# Changing a nanobody against a CheY-like chemotaxis protein

The target is a CheY-like chemotaxis protein from Leeuwenhoekiella aestuarii.

Target sequence: MEIEILIVDDDPIFHLMISNLLKNLGVSKIKSILDPKEGLNYLLTHKDVPDILFLDINMPKLSGWQLLDSLNNSKVDLLSMKIYIVTSSIDKYDKDKSKEYNIVNFLNKPLKPNTLRKIVVEF

Starting nanobody, numbered sequentially along the chain: QVQLQESGGGLVQAGGSLRLSCAASGQTFSLDFMGWFRQAPGKEREFVALINLPDGKTYYADSVQGRFTISRDNAETTVYLQMNSLKPEDTAVYYCAALRLDSDDTWDVKLYWGQGTQVTVSS

Co-folded model of the target and the binder:
């Protein structure tokens, strides 16, 4: 089964960069959503969650933590999805907050090819 | 499918200017972004400039901010990169890129690349 990756981030440059890196690694099932409210609606309305979620924290309209809080209050199976938080910086609050969810790791922007390779190979 | 053709590269002295063009053809009406990346020998491809096609918002790498301007032709799906105050460090193959984020049916972000055009800045 091909790995399915969802990317929710309001930065179009990030989407282009990560899509290029993932395609170079042979990933063909990529979904990109810039609007976090659309990303939340997608996850709430689909029966199957993606294999991997790359989620930005600091987005206007709806933060990544607010998105995860909404999913946690729903019937969505968060435990079957590997969640990576992508951010420019990581603080203690973010690390403490991540313990409430199945967060595999925090990734700093910009993402490096080796970091993505390890994630794809491990899966 | 979308095809991208760059033009306008060449040799120019430091301090000079060049204007690159990228013409998109094929199924271009649904493209979300177009822009420019560059790759110097032995280095990774790096972001230069991007334009959101629906609303015209522009984005630039810090290294080119204030010197390069991305624009588009309102009547055609063609983007331009005006490069002023060129430096030897700007020497690279410049690639046009186009991105479609609409992945309604197959989890398939569409990412297209041109063939590249050489820009060489001599001291």
């Amino acid at each position: 089964m091909e790995i399915e990756i969802l990317i929710v981030d309001d930065d179009p440059i990030f989407h282009l960069m990560i899509s290029n890196l993932l395609k170079n690694l042979g990933v063909s099932k990529i979904k990109s959503i810039l609007d976090p409210k659309e990303g939340l609606n997608y996850l709430l309305t689909h029966k199957d969650v993606p294999d991997i979620l790359f989620l930005d924290i600091n987005m206007p309209k709806l933060s990544g933590w607010q998105l995860l809080d909404s999913l946690n209050n729903s019937k969505v199976d968060l435990l079957s999805m590997k969640i990576y938080i992508v951010t420019s910086s990581i603080d203690k609050y973010d690390k403490d907050k991540s313990k409430e969810y199945n967060i595999v790791n925090f990734l700093n922007k910009p993402l490096k090819p080796n970091t993505l390779r390890k994630i794809v190979v491990e899966f | 499918q979308v095809q991208l053709q760059e033009s306008g590269g060449g040799l120019v002295q430091a301090g000079g200017s060049l204007r690159l063009s990228c013409a998109a053809s094929g199924q271009t009406f649904s493209l979300d972004f177009m822009g420019w990346f560059r790759q110097a020998p032995g280095k990774e491809r790096e972001f230069v400039a991007l334009i959101n096609l629906p609303d015209g918002k522009t984005y630039y790498a810090d290294s080119v901010q204030g010197r390069f301007t991305i624009s588009r032709d309102n009547a055609e799906t063609t983007v331009y990169l005006q490069m002023n105050s060129l430096k030897p460090e700007d020497t690279a193959v410049y690639y046009c890129a186009a991105l479609r984020l609409d992945s309604d049916d197959t989890w398939d972000v569409k990412l297209y690349w041109g063939q590249g055009t050489q820009v060489t800045v001599s001291s």

Every structure and binding outcome here is a computed prediction, not a measurement.

## Step 1: L50H

Problem: Should the L50H variant, altered in CDR2, be considered a downgrade from the starting design?

Solution: Yes, a large predicted downgrade. The binder's Leu50 rests against target Pro12 and Ile13, whereas the histidine variant yields no reliable binding position. A polar ring probably suits this nonpolar patch poorly. The starting design remains the incumbent, the best design so far.

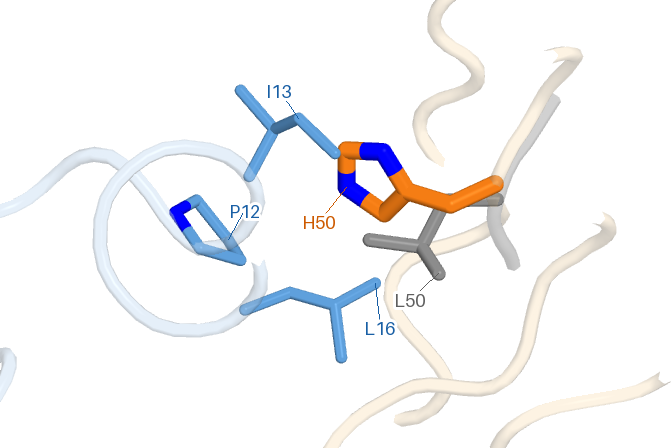
L50H beside target Pro12, Ile13 and Leu16, with the old side chain gray, the new one orange and target residues blue. Only one of the repeated predictions is pictured each time, with dashes for its possible hydrogen bonds; a bond that most other predictions lack is treated as absent in the text.

## Step 2: L50V

Problem: After L50V, does the binder attach to the target better than before?

Solution: No, it is predicted to attach far less well. Again the complex cannot be modelled with confidence. Valine is nonpolar but shorter than leucine, suggesting that covering target Pro12 and Ile13 takes reach and shape as well as hydrophobicity. Leu50 stays.

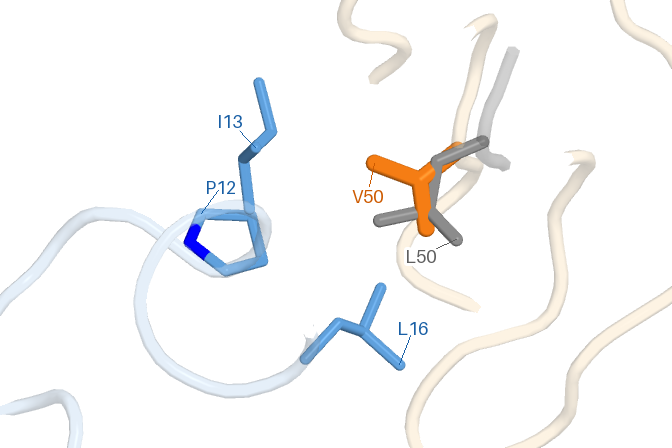
L50V with target Pro12, Ile13 and Leu16.

## Step 3: W107F

Problem: Is the W107F variant, changed in CDR3, a poorer binder than the incumbent?

Solution: No, it is a better binder in the prediction. Trp107 nestles among target Glu4, Ile5, Leu6, Lys29, Ile30, Lys31, Tyr42 and Pro50. Phenylalanine keeps these neighbours and the backbone hydrogen bond with Ile30, giving up the hydrogen bond to Tyr42. The contacts alone do not explain the gain, though the smaller ring may fit the pocket more easily. W107F is carried forward.

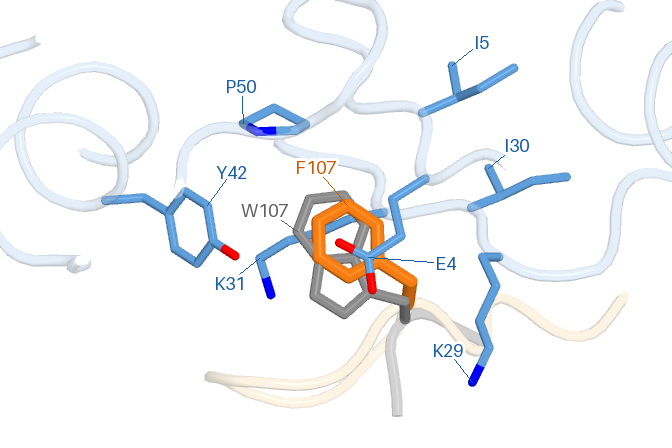
W107F among target Glu4, Ile5, Lys29, Ile30, Lys31, Tyr42 and Pro50.

## Step 4: F107G

Problem: What would you expect if F107G were applied to the binder?

Solution: Expect much weaker binding. Glycine removes the ring that fills the pocket between target Lys29, Lys31 and Tyr42, and no dependable complex emerges. Lost packing and a floppier CDR3 are both plausible causes. The incumbent keeps Phe107.

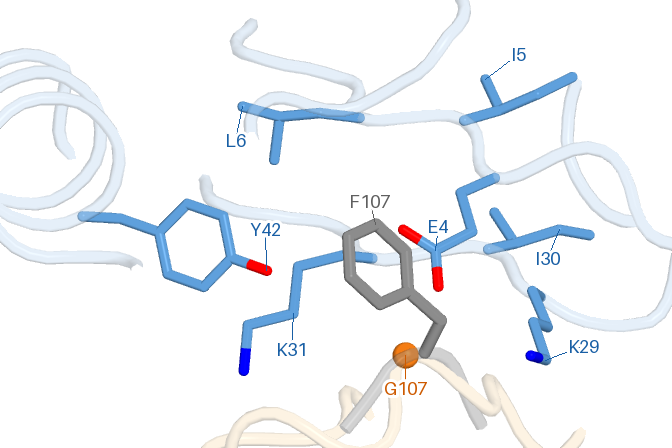
F107G with target Glu4 to Leu6, Lys29 to Lys31, and Tyr42.

## Step 5: D108G

Problem: What verdict would you give D108G, in CDR3, for binding the target?

Solution: Unfavourable; predicted binding falls sharply. Gly108 preserves the backbone hydrogen bond with target Ile30, and binder Leu50 gains contact with target Leu16. However, binder Asp102 loses its packing and salt bridge with target Lys31 and its hydrogen bond to the Ser32 backbone. Asp108 may therefore help shape the loop so that other residues can engage, and it is retained.

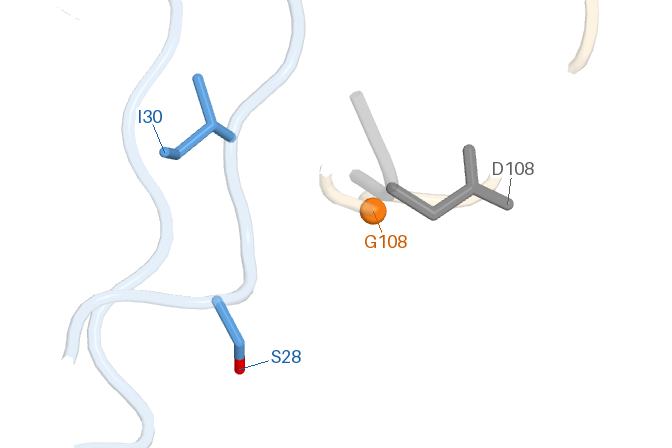
D108G near target Ser28 and Ile30.

## Step 6: L99F

Problem: Does the CDR3 change L99F count as a downgrade from the incumbent?

Solution: No, it is essentially a lateral move in predicted binding. Leu99 touches target Leu16, and phenylalanine also reaches His15 and Ser19, while binder Leu111 loses contact with target Lys23. There seems to be room for a ring here, but no net benefit. Leu99 stays.

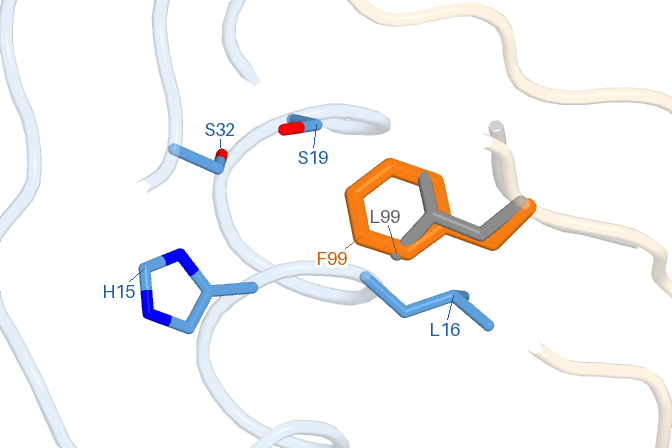
L99F with target His15, Leu16, Ser19 and Ser32.

## Step 7: Y59I+T106Y+V109W

Problem: Could you say whether the binder attaches better after Y59I+T106Y+V109W?

Solution: No, its modelled attachment is far poorer. In the incumbent, CDR2's Tyr59 covers target Pro12 and Ile13. In CDR3, the Thr106 backbone bonds to target Lys31, and Val109 lies along target Ile30 to Ser32. The variant has no trustworthy placement. Bulky rings may crowd the target strand, or Tyr59 may be missed, but the effects cannot be separated. None of the changes is kept.

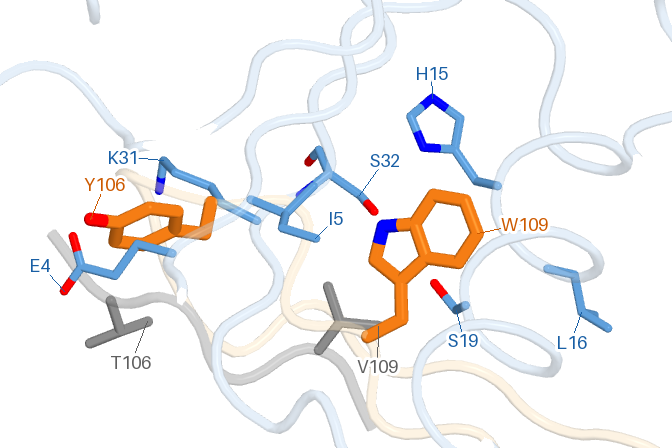
V109W and T106Y, laid onto the earlier design's pose, with target residues including His15, Leu16, Ser19, Lys31 and Ser32.

## Step 8: F107D

Problem: Is the F107D variant a poorer binder than the incumbent?

Solution: Yes, it is predicted to be much poorer. No convincing bound arrangement is found. Aspartate would put a short, charged group where the ring sits, near target Glu4 and nonpolar Leu6 and Pro50. Together with the glycine result, this suggests that the pocket needs a large, uncharged occupant. Phe107 remains.

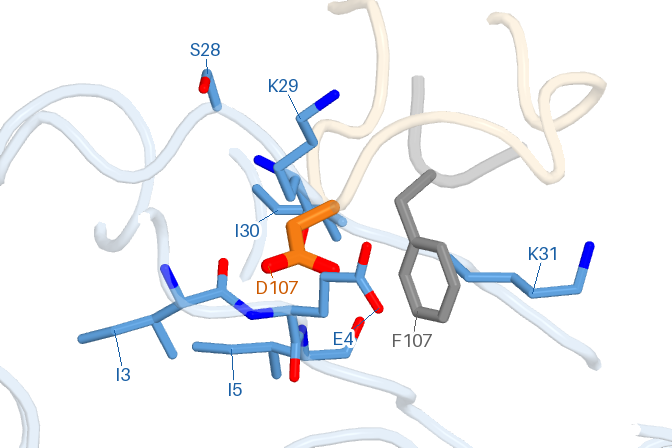
F107D, laid onto the earlier design's pose, with target Ile3 to Ile5 and Ser28 to Lys31.

## Step 9: L111D

Problem: What would you expect from L111D, near the end of CDR3?

Solution: Expect stronger binding, probably. Leu111 leans on Leu16, Asn20 and Lys23 of a target helix. Aspartate leaves Leu16, hydrogen bonds to Ser19 and Asn20, and forms a salt bridge with Lys23, so it appears to suit this polar stretch better. Elsewhere, binder Phe37 gains contact with target Ile13, and binder Trp113 loses its hydrogen bond to target Asn20. L111D joins W107F in the incumbent.

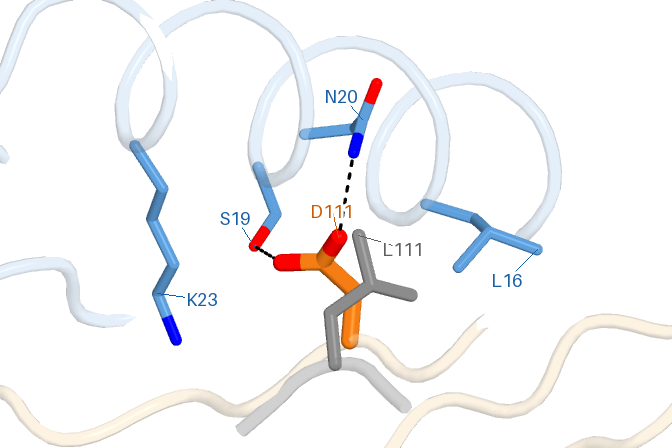
L111D with target Leu16, Ser19, Asn20 and Lys23.

## Step 10: F107Y+V109T+D111L

Problem: What verdict would you give F107Y+V109T+D111L?

Solution: Unfavourable; computed binding goes down. Tyr107 adds a hydrogen bond to target Tyr42, and Thr109 adds hydrogen bonds to target Ile30 and Ser32. Leu111, however, gives up the salt bridge with target Lys23 and the hydrogen bonds to Ser19 and Asn20. Given step 9, that reversal plausibly outweighs any gains. The incumbent is unchanged.

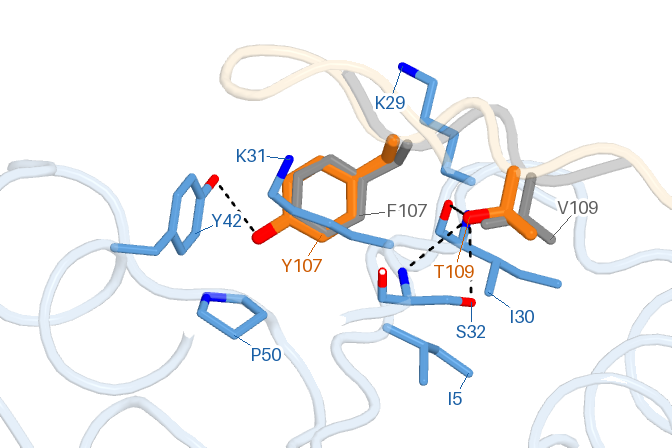
F107Y and V109T with target Ile5, Lys29 to Ser32, Tyr42 and Pro50.

## Step 11: S103G

Problem: Should S103G, in CDR3, be considered a downgrade?

Solution: Yes, the prediction is a downgrade. The Ser103 backbone hydrogen bonds to target Lys31, which Gly103 only grazes, although binder Leu99 gains contact with target Pro12. Glycine has the backbone atoms to make the same bond, so added flexibility may be what lets it slip. Ser103 stays.

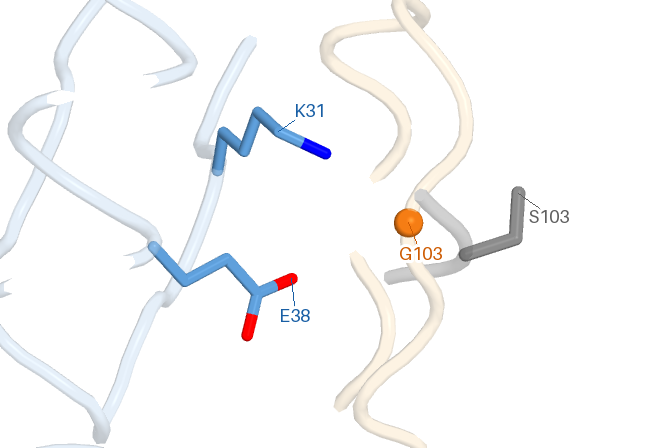
S103G near target Lys31 and Glu38, with the old binder laid onto the new pose.

## Step 12: D102L+F107Y+V109I

Problem: After the CDR3 changes D102L+F107Y+V109I, does the binder attach better?

Solution: No, it is predicted to attach less well. Leu102 has no lasting contact to replace aspartate's links with target Lys31 and Ser32. Tyr107 and Ile109 scarcely reach the target, and binder Asp108 loses its backbone bond with target Ile30. Much of the loop seems to lift off the strand, perhaps through the lost charge or the extra bulk at 109, though no change is isolated. The set is dropped.

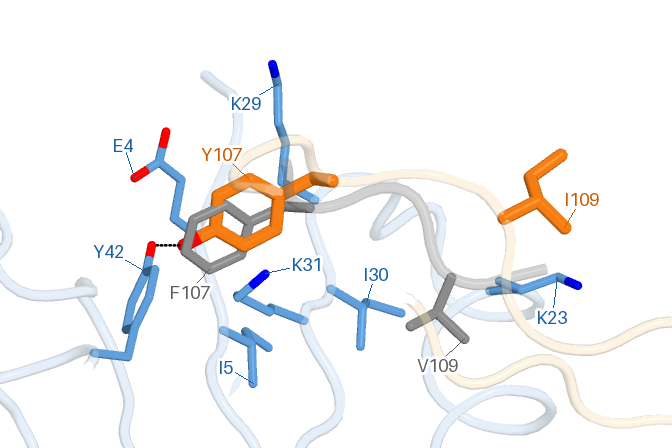
F107Y and V109I with target Glu4, Ile5, Lys23, Lys29 to Lys31, and Tyr42.

## Step 13: D104P+F107Y+V109T

Problem: Is the D104P+F107Y+V109T variant a poorer binder than the incumbent?

Solution: No, it is modelled as a better binder. Tyr107 fills the pocket and hydrogen bonds to target Tyr42. Thr109, similar to valine in shape, keeps the backbone pairing with target Ile30 while its hydroxyl bonds to Ile30 and Ser32. Pro104, like the aspartate before it, hardly meets target Lys31, but may stiffen CDR3. This variant differs from that of step 10 in having both Pro104 and Asp111, and no single change can take the credit. All three are carried forward.

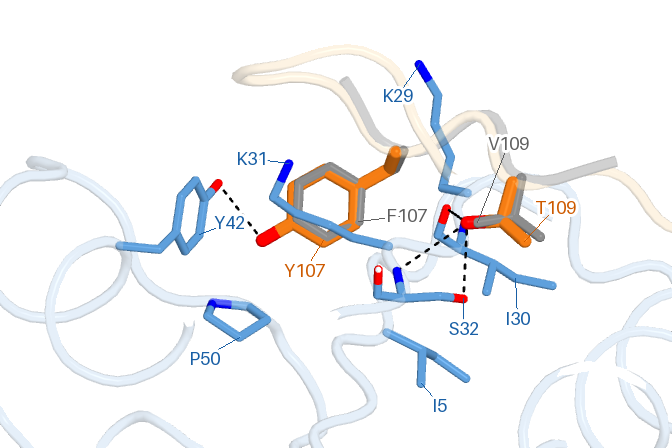
F107Y and V109T beside target Ile5, Lys29 to Ser32, Tyr42 and Pro50.

## Step 14: D111L

Problem: What would you expect if D111L alone were applied now?

Solution: Expect weaker binding, most likely. Leucine regains contact with target Leu16 but forfeits the salt bridge with Lys23 and the hydrogen bond to Asn20. Binder Trp113 recovers its own bond to Asn20, while binder Phe37 and Leu50 lose touch with target Ile13. This isolated reversal supports the inference that the site prefers an acidic side chain to leucine. Asp111 stays.

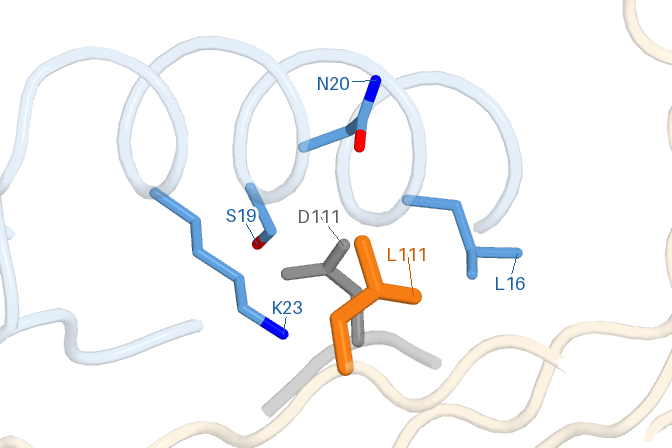
D111L with target Leu16, Ser19, Asn20 and Lys23.

## Step 15: F33I+Y59S+D102N

Problem: What is the verdict on F33I+Y59S+D102N, which alters each CDR?

Solution: Unfavourable; predicted binding declines. Ile33 keeps phenylalanine's contact with target Pro12 but misses Leu34. Ser59 no longer covers target Pro12 and Ile13. Asn102 still bonds to the target's Ser32 backbone but, being neutral, makes no salt bridge with Lys31. Each change removes something, so any could contribute, and none is adopted.

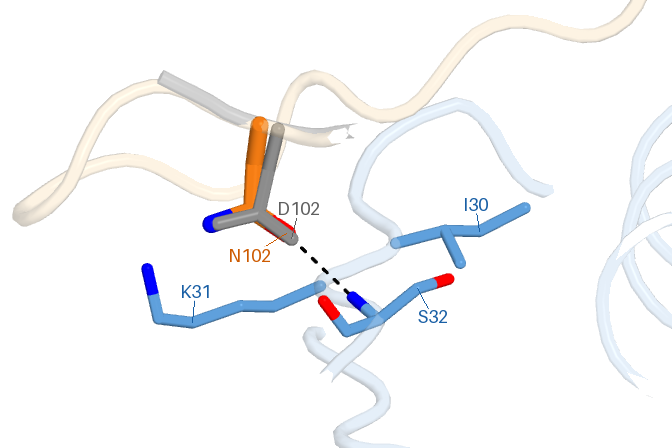
D102N with target Ile30, Lys31 and Ser32.

## Step 16: T109D

Problem: Would the T109D variant be a downgrade from the incumbent?

Solution: Yes, a large downgrade in predicted binding. Asp109 forms a salt bridge with target Lys23 but abandons threonine's packing and hydrogen bonds at Ile30 and Ser32. Binder Leu50 and Tyr59 lose target Ile13, Tyr59 also loses Pro12, and framework Glu44 meets target Pro113, suggesting that the whole nanobody shifts. The new charge pair seems a poor exchange for the strand pairing. Thr109 remains.

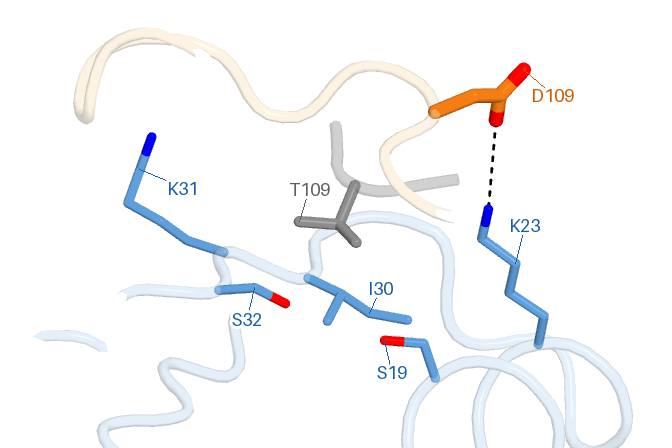
T109D with target Ser19, Lys23 and Ile30 to Ser32.

## Step 17: A98V+P104S+Y107F

Problem: Does the binder attach better after A98V+P104S+Y107F, all in CDR3?

Solution: No, it is expected to attach less well. Val98, like alanine, only brushes target Leu16, and Ser104 gains a backbone bond to target Lys31. Phe107 stays in the pocket but lacks the hydrogen bonds with target Tyr42 and Ile30, while CDR2 loses much of its contact with target Pro12 and Ile13. Earlier incumbents hold those CDR2 contacts with Phe107, so the missing hydroxyl may not be the whole cause. The incumbent stands.

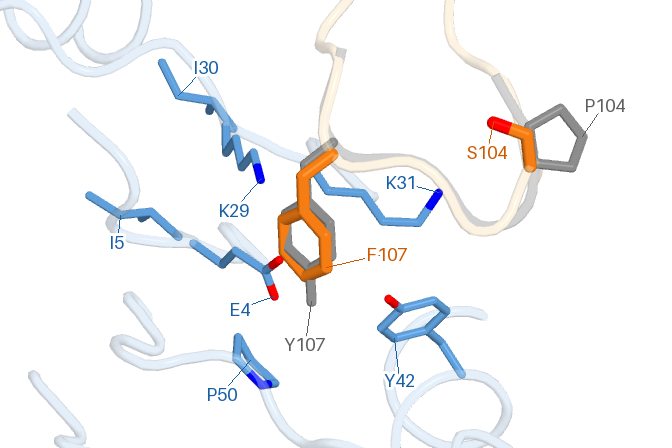
Y107F and P104S with target Glu4, Ile5, Lys29 to Lys31, Tyr42 and Pro50.

## The resulting design and what the target wants

The best design overall comes from step 13. It carries D104P+W107Y+V109T+L111D relative to the starting nanobody and is predicted to bind far better.

Final sequence: QVQLQESGGGLVQAGGSLRLSCAASGQTFSLDFMGWFRQAPGKEREFVALINLPDGKTYYADSVQGRFTISRDNAETTVYLQMNSLKPEDTAVYYCAALRLDSPDTYDTKDYWGQGTQVTVSS

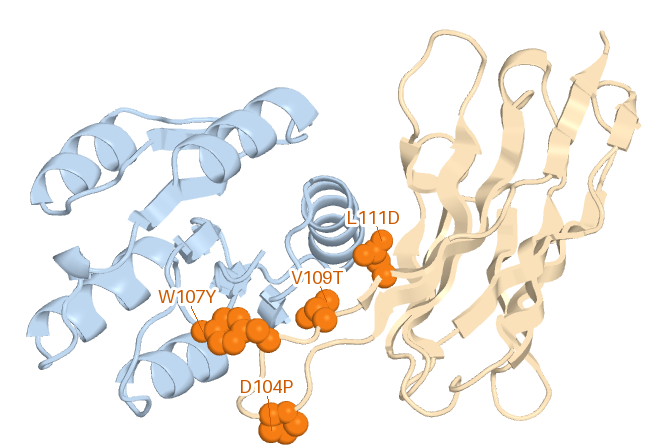
The whole final complex, with the target pale blue, the binder pale orange and side chains that differ from the start as orange spheres.

The predictions favor a CDR3 whose backbone at 107 to 109 pairs with target Ile30. Binder position 107 wants an aromatic ring: phenylalanine does better than tryptophan, and tyrosine serves well alongside Pro104 and Thr109. Position 109 suits a compact, uncharged residue such as threonine or valine. Acidic side chains are favored at 111, facing target Lys23, and probably at 102, facing target Lys31, although 102 is only changed in combination.

Around target Pro12, Ile13 and Leu16, the predictions favor nonpolar cover, especially leucine at binder position 50. The binder's Phe33, Tyr59 and Leu99 extend that surface, with framework Phe37, Phe47 and Trp113.

They disfavor histidine or valine at 50, glycine or aspartate at 107, aspartate at 109, and glycine at 103 or 108, even though those last positions bond through their backbones. An added contact is no guarantee of better predicted binding, particularly when the strand pairing or the nonpolar cover is lost along the way.